Biochemist: What surface does the binder cover? The target is a DnaB-like helicase N-terminal domain-containing protein from Bacillaceae, and the binder is a 73-residue minibinder.

Target: MTSKLFNQEAEQAVLGAILVEGSLIHECTLLPMHFSPGSHQLIFQAMRGVGGSRQEVDIVSVTTKLGDLLGQVGGLNYLCDLADAVLTTANFTFYEQYILEAFRLRETRKIASNLAENPERFAVHYQDLTRIQEFMQKETRKSKDILVKIYEDMGRETDGLS

Starting binder: PPLSPRERMYVRLREKAEESLAEVKEQARRRARERGESGRPYGEADRDLQIKIRELQELIEILAARFAADQAA

The predicted pose of the binder on its target:
């Protein structure tokens, strides 16, 4: 399966969801570096700035926070487009995971490129790859914990039917 | 016909933008009166308020145009 190094659809879905339901900024586990370089990082950074100031996050407040950067991110029309594309916020966590997956692939590619150019620095690159692996293991445990809860809930429903 | 979810969003955002615009305009008027009374010069804070006014006016225009386009479709 070919994975995406950049997942613009997932990034737009997350940003749009936050514009429609501003409280999601406080539930979001992403950092600006997880987004594609450019407009999406700037928009998300503005959202964090607004949320950190305890202001409601919406197109109005994000516009004000962006200030001179508004043109660089595509202006008010792009922010409206992001919000317009949102059908539901129920899949927010799913899109967060897609963004993180693309980020991990970009970091892995960067480390591989550095190793190819500087093989004498193997120990450094090995540590970087190990850190990525450790991050992936933590996410796998979270997913496993969720699956266990689902199976336990299914077992209780079956017991009730029996 | 009832408004679509997108049309309702445009209405809500326009209401927020109109409220913000009214507040920023009042702030600008208050600062202008204070400058006249104190002799304080026009400065960066006054420029920032005018920028906010222009941005809010543009946002209101965009939201009105998007609402109208949805109604015509």
């Amino acid at each position: 399966m070919t994975s995406k190094l950049f997942n613009q659809e997932a990034e737009q879905a997350v940003l749009g969801a936050i514009l429609v339901e501003g409280s999601l900024i406080h539930e979001c586990t992403l950092l600006p570096m997880h987004f594609s370089p450019g407009s999406h990082q700037l928009i998300f950074q503005a959202m964090r700035g607004v949320g950190g100031s305890r202001q409601e996050v919406d197109i109005v407040s994000v516009t004000t926070k962006l200030g001179d950067l508004l043109g660089q991110v595509g202006g008010l029309n792009y922010l409206c487009d992001l919000a317009d594309a949102v059908l539901t916020t129920a899949n927010f966590t799913f899109y967060e995971q897609y963004i993180l997956e693309a980020f991990r692939l970009r970091e892995t590619r960067k480390i591989a490129s550095n190793l190819a150019e500087n093989p004498e620095r193997f120990a450094v690159h090995y540590q970087d790859l190990t850190r990525i692996q450790e991050f992936m293991q933590k996410e796998t445990r979270k997913s496993k914990d969720i699956l266990v809860k689902i199976y336990e809930d299914m077992g209780r429903e079956t017991d009730g039917l029996s | 016909p009832p408004l679509s979810p997108r049309e309702r969003m445009y209405v809500r955002l326009r209401e927020k933008a109109e409220e913000s615009l009214a507040e920023v305009k009042e702030q600008a008027r208050r600062r202008a009166r204070e400058r006249g009374e104190s002799g304080r010069p026009y400065g960066e804070a006054d420029r920032d308020l005018q920028i906010k006014i222009r941005e809010l006016q543009e946002l209101i225009e965009i939201l009105a145009a998007r609402f109208a386009a949805d109604q015509a479709a």

Structural biologist: It covers a mostly helical face, where the target's I59, V60 and L76 form a hydrophobic patch flanked by acidic E56, D58, D81 and D84. Every structure and outcome here is a computed prediction, with no laboratory measurement behind it.

Biochemist: Would L59V, in the binder's second helix, make it better?

Structural biologist: Probably not; it looks worse. The leucine rests against the target's I59, V60 and L76, whereas the valine design has no reliable pose. Valine is also hydrophobic, but it is shorter and branches near the backbone, so it may fill the patch poorly.

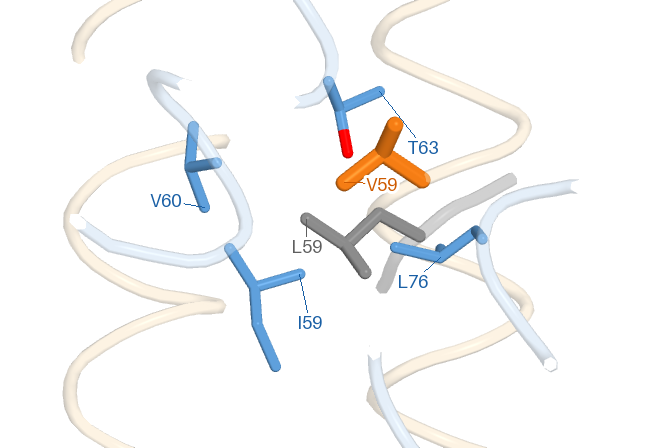
L59V beside target I59, V60, T63 and L76, with the old side chain gray, the new one orange and target residues blue. Here and below, any dashes link polar atoms that lie close in one sampled model; the text goes by what most predictions agree on, which may be fewer bonds.

Biochemist: With R66N, further along that helix, does the binder become less sticky?

Structural biologist: Yes, it is predicted to be far less sticky. The arginine hydrogen-bonds to the target's N77, including its backbone, lies against C80 and forms salt bridges with D81 and D84. With asparagine, the binder cannot be placed confidently. A short, neutral amide presumably lacks the reach and charge for that network.

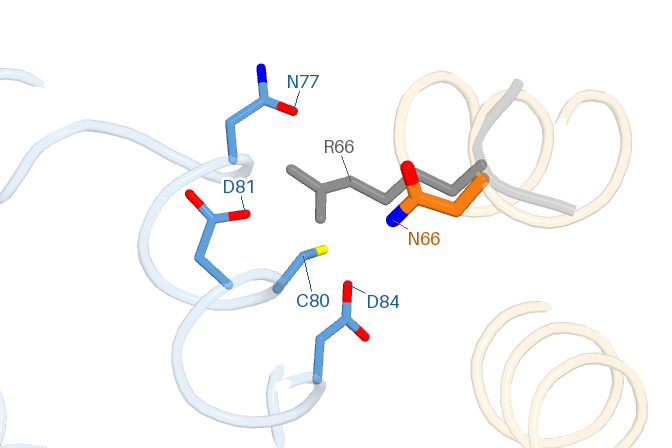
R66N laid onto the earlier design's pose, near target N77, C80, D81 and D84.

Biochemist: What would you expect from A17K, in the first helix?

Structural biologist: Expect much weaker binding. The alanine only grazes the target's V60, and the lysine design has no dependable pose. A light contact need not mean spare room: a long, charged side chain may crowd this hydrophobic edge.

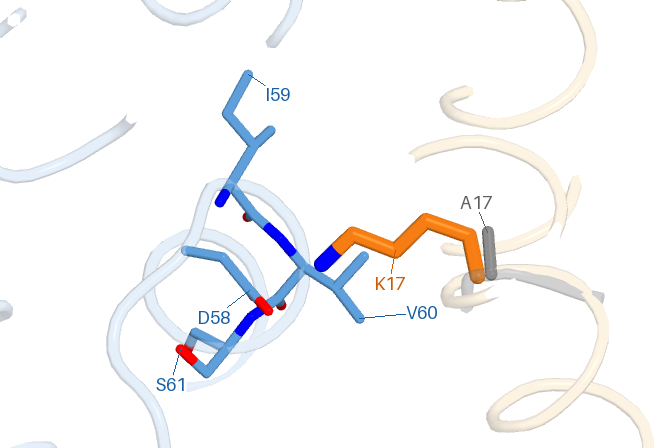
A17K laid onto the earlier design's pose, near target D58, I59, V60 and S61.

Biochemist: Does K16E, next door, compromise binding relative to the current lead?

Structural biologist: Yes, severely, in the prediction. The lysine forms salt bridges with E56 and D58 in a target loop, while the glutamate design yields no trustworthy pose. Reversing the charge probably turns attraction into repulsion.

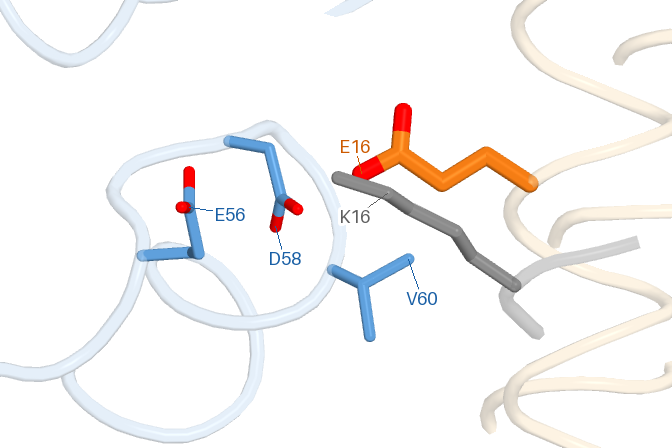
K16E with target E56, D58 and V60.

Biochemist: Would R6K, early in the first helix, improve the binder?

Structural biologist: Probably not; it looks unchanged. Arginine and lysine both lie against the target's D84. Each is long and positively charged, which plausibly makes them interchangeable beside this acid. The starting design remains the current lead.

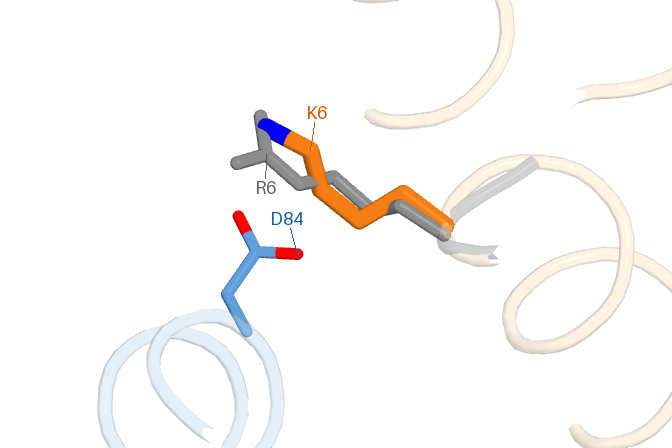
R6K beside target D84.

Biochemist: Does L59F make the binder less sticky?

Structural biologist: Yes, less sticky, as modelled. Leucine's fit against the target's I59, V60 and L76 gives way to an uncertain pose. Since both smaller valine and larger phenylalanine fall short, shape appears to matter as well as hydrophobicity.

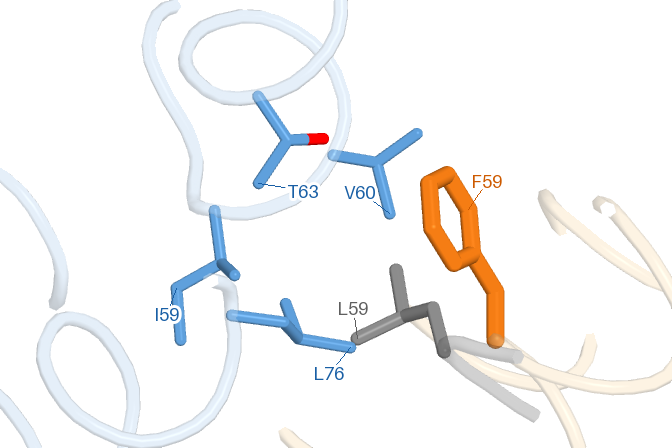
L59F with target I59, V60, T63 and L76.

Biochemist: What would you expect with L59R?

Structural biologist: Much weaker binding, most likely. Again no convincing pose emerges. Arginine would bring a charge to where leucine meets the target's I59, V60 and L76, and those side chains offer nothing to compensate for stripping away its water.

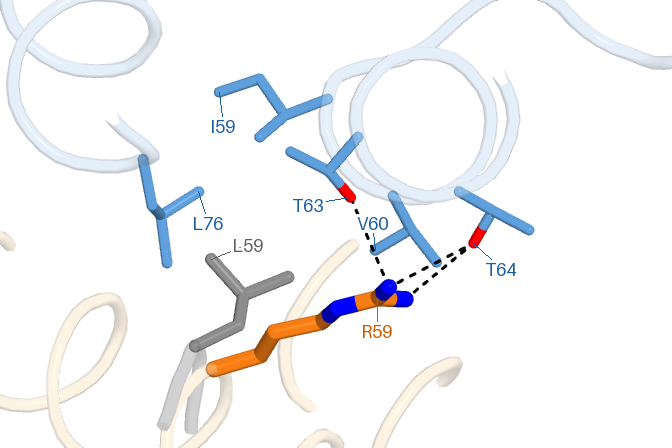
L59R with target I59, V60, T63, T64 and L76.

Biochemist: Does R6S compromise binding?

Structural biologist: Yes, it is predicted to. The arginine leans on the target's D84, and with serine the binder's placement becomes doubtful. Serine gives up both the length and the charge that lysine preserves, and either loss could matter.

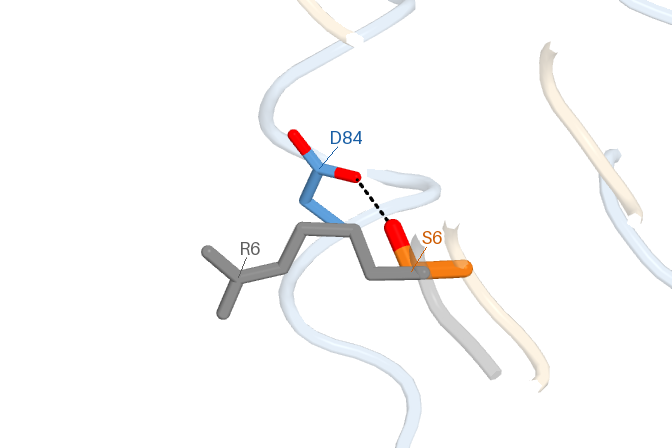
R6S near target D84.

Biochemist: Would E55Q, in the second helix, make the binder better?

Structural biologist: Probably, yes, and by a wide margin. The glutamate only brushes the target's T63, T64, G67 and L76. Glutamine hydrogen-bonds to the backbone of target G67 and nestles against G67 and L70, while binder L56 gains contact with target T64.

An amide can donate a hydrogen bond, which a charged carboxylate cannot, and removing negative charge near the target's D68 may also help. This design becomes the current lead.

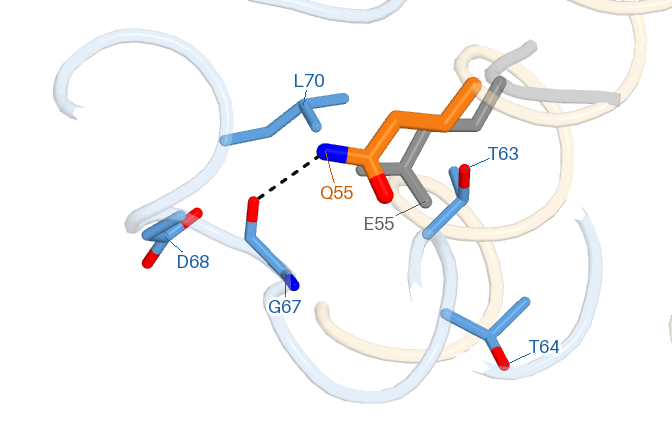
E55Q with target T63, T64, G67, D68 and L70.

Biochemist: On that new background, does R6H make the binder less sticky?

Structural biologist: Yes, the prediction is less sticky. Histidine, like arginine in the current lead, touches the target's D84 and hydrogen-bonds to its backbone, so the local contacts don't explain the drop. Histidine is mostly uncharged, which may suit the acid less. Elsewhere, binder D48 comes close to the similarly charged target D68, another possible cost.

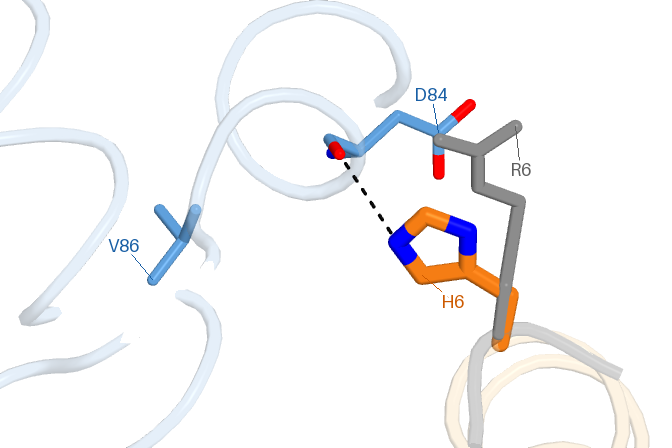
R6H with target D84 and V86.

Biochemist: What would you expect from K52R, in the second helix?

Structural biologist: Weaker binding, probably. The lysine hardly reaches the target's T64. Arginine settles against it, but binder L56 loses its own contact with that threonine. The bulkier charged group may be displacing a more useful hydrophobic partner.

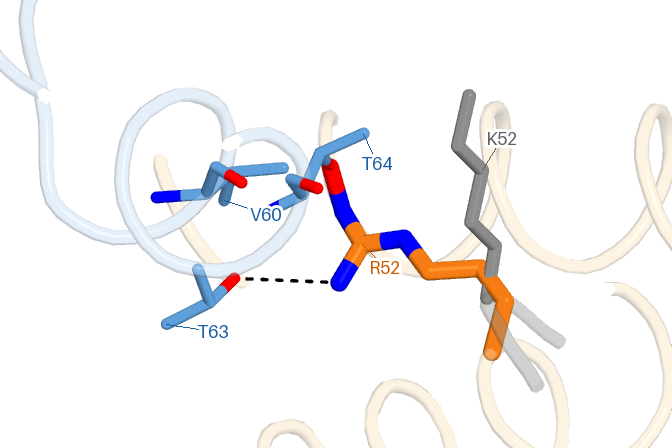
K52R with target V60, T63 and T64.

Biochemist: Does L63V, on the same helix, compromise binding?

Structural biologist: No, it is predicted to match the current lead. Leucine just skims the target's C80, and valine makes no lasting contact. So marginal a touch seems dispensable, unlike the packing of binder L59, where the same substitution costs. The current lead keeps leucine.

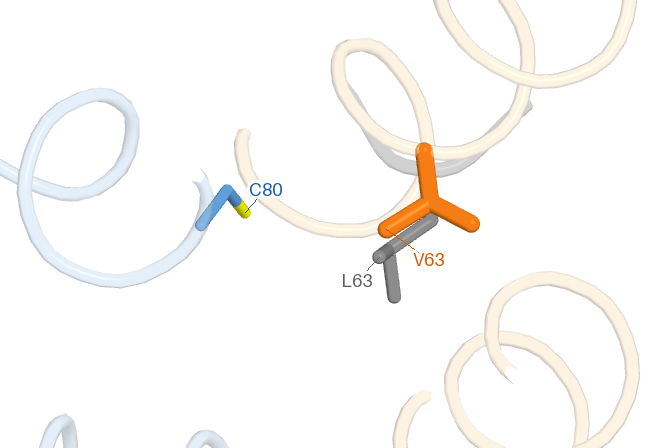
L63V near target C80.

Biochemist: Would E18K, in the first helix, improve the binder?

Structural biologist: Probably, yes. Neither residue makes a persistent contact with the target, so the contacts offer no explanation. A more positive binder might suit this acidic surface at a distance, or the lysine might favor the binder's own fold. E18K joins E55Q in the current lead.

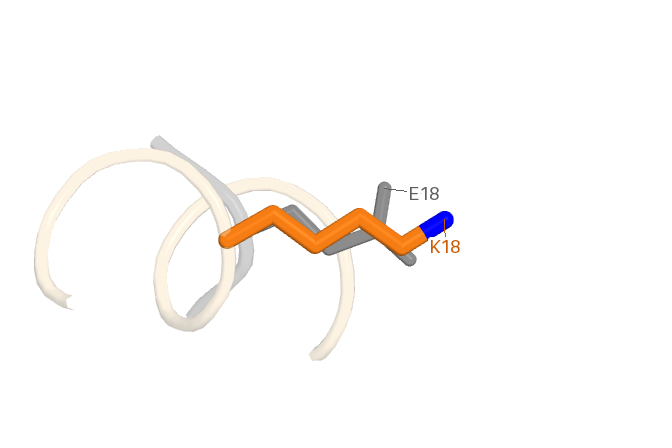
E18K, with no target residue close enough to be drawn.

Biochemist: With L59I, does the binder become less sticky?

Structural biologist: Yes, far less, according to the prediction. Isoleucine keeps the target's L76 and picks up T63, but lets go of I59 and V60. Binder A17 gains contact with target V60, yet binder K16 loses its packing there, binder Y10 stops packing against target D84, and binder Q55 loses its hydrogen bond to target G67.

Isoleucine is the same size as leucine but branches closer to the backbone. That difference appears enough to shift the seating of both helices.

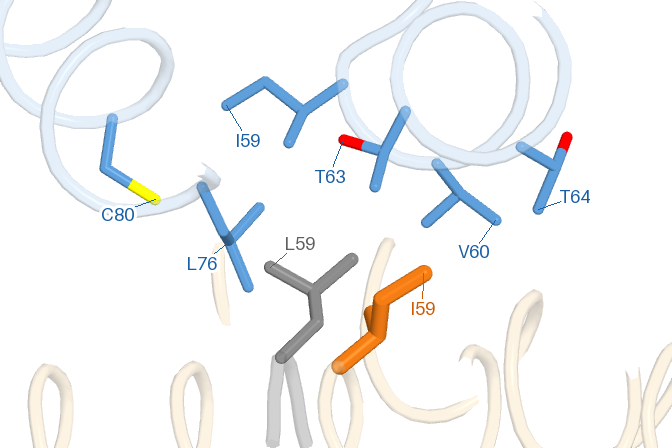
L59I with target I59, V60, T63, T64, L76 and C80.

Biochemist: What would you expect if Q55N were applied?

Structural biologist: Expect stronger binding, probably. Asparagine keeps glutamine's hydrogen bond to the backbone of target G67 and its contact with L70, and binder I51 now rests on G67 too. The shorter amide may let the helix sit closer to that loop. The current lead now carries N55 and K18.

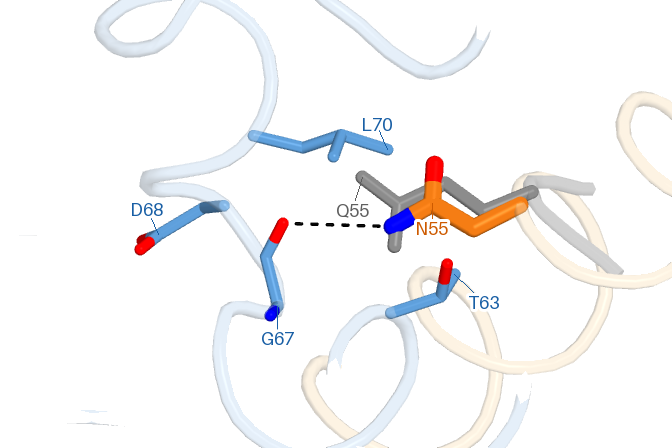
Q55N with target T63, G67, D68 and L70.

Biochemist: Does M9R, in the first helix, compromise binding?

Structural biologist: No, the two look level in the prediction. Methionine lies against the target's A83, whereas arginine forms a salt bridge with D84. Meanwhile binder K52 takes over from L56 against target T64. These exchanges may cancel, so a new salt bridge need not bring a net gain. Methionine stays.

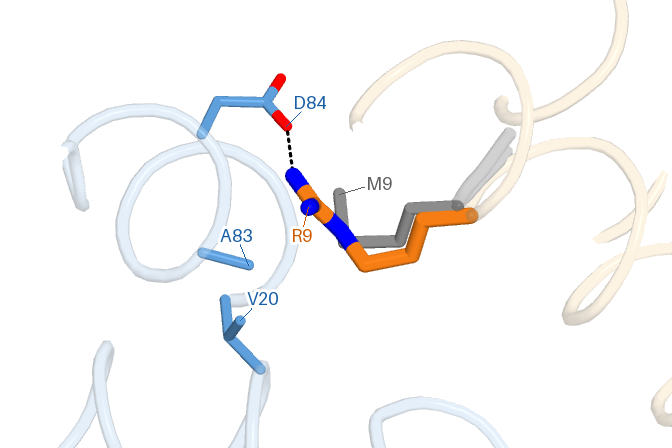
M9R with target V20, A83 and D84.

Biochemist: Would E58K, in the second helix, make the binder better?

Structural biologist: Probably not; it looks unchanged. Glutamate and lysine both rest on the target's L76, presumably through their hydrocarbon segments, leaving the charge with little to do. Extra positive charge evidently isn't favored everywhere.

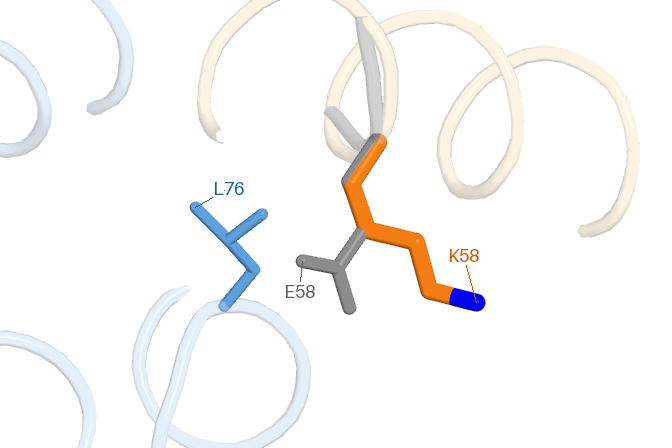
E58K beside target L76.

Biochemist: Does E58Q make the binder less sticky?

Structural biologist: No, it is modelled as about equally sticky. Glutamine touches the target's L76 more lightly than glutamate does, without evident cost. Negative, positive and neutral side chains fare alike here, suggesting a peripheral contact. The current lead keeps glutamate.

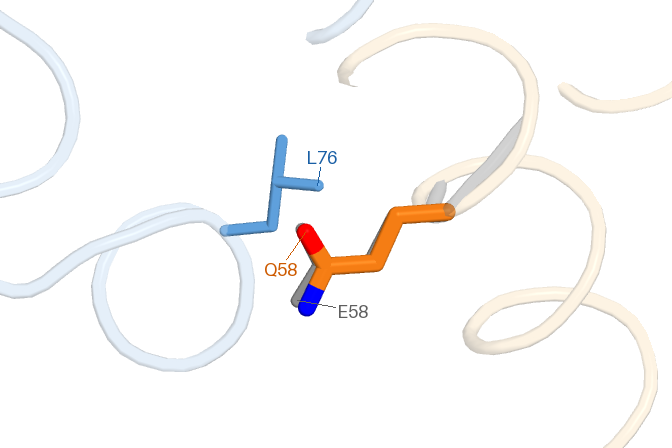
E58Q beside target L76.

Biochemist: What would you expect from D48N, in the second helix?

Structural biologist: Expect roughly unchanged binding. Neither aspartate nor asparagine holds a contact with the target. Although binder D48 approaches target D68 in the R6H design, neutralizing it brings no clear benefit in the current lead, so the mutation is not kept.

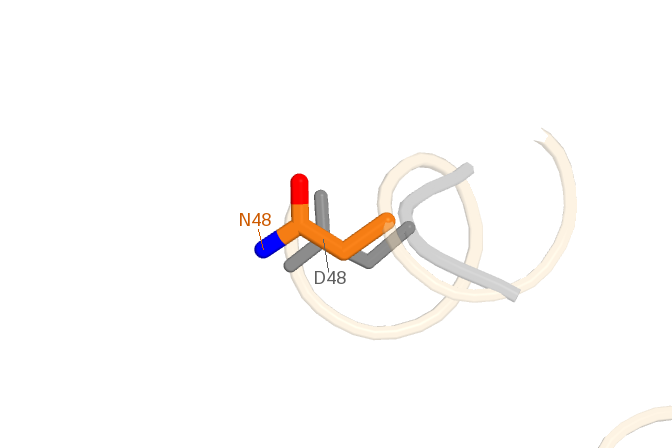
D48N, with no target residue close enough to be drawn.

Biochemist: Which design comes out best overall?

Structural biologist: The one carrying E18K/E55N relative to the start, with position 55 reached by way of glutamine. It is predicted to bind far better than the starting design, and its interface is modelled with confidence.

Final binder: PPLSPRERMYVRLREKAKESLAEVKEQARRRARERGESGRPYGEADRDLQIKIRNLQELIEILAARFAADQAA

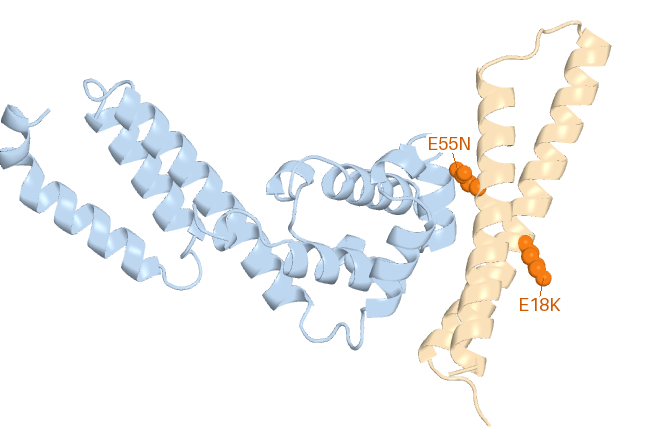
The whole final complex, with the target pale blue, the binder pale orange and side chains that differ from the start as orange spheres.

Biochemist: So what does this target want from a binder?

Structural biologist: The predictions favor a closely fitted hydrophobic center with complementary polar groups around it. Leucine at binder position 59 suits the target's I59, V60 and L76 better than any replacement tried. Binder L13, L56 and I62 add packing, and Y10 hydrogen-bonds to target D84, though none of these is varied.

The target's acids call for long, positive side chains on the binder: K16 for E56 and D58, R66 for D81 and D84, and arginine or lysine at position 6 beside D84. At binder position 55, the predictions favor a neutral amide, preferably asparagine, bonding to the backbone of target G67. They also prefer lysine to glutamate at binder position 18, for reasons that remain uncertain.

Binder positions 9, 48, 58 and 63 tolerate the mutations tried. What the predictions disfavor on the binder is reshaping or charging L59, reversing the charge of K16, replacing R66 or R6 with shorter, uncharged residues, and enlarging A17 to lysine or K52 to arginine.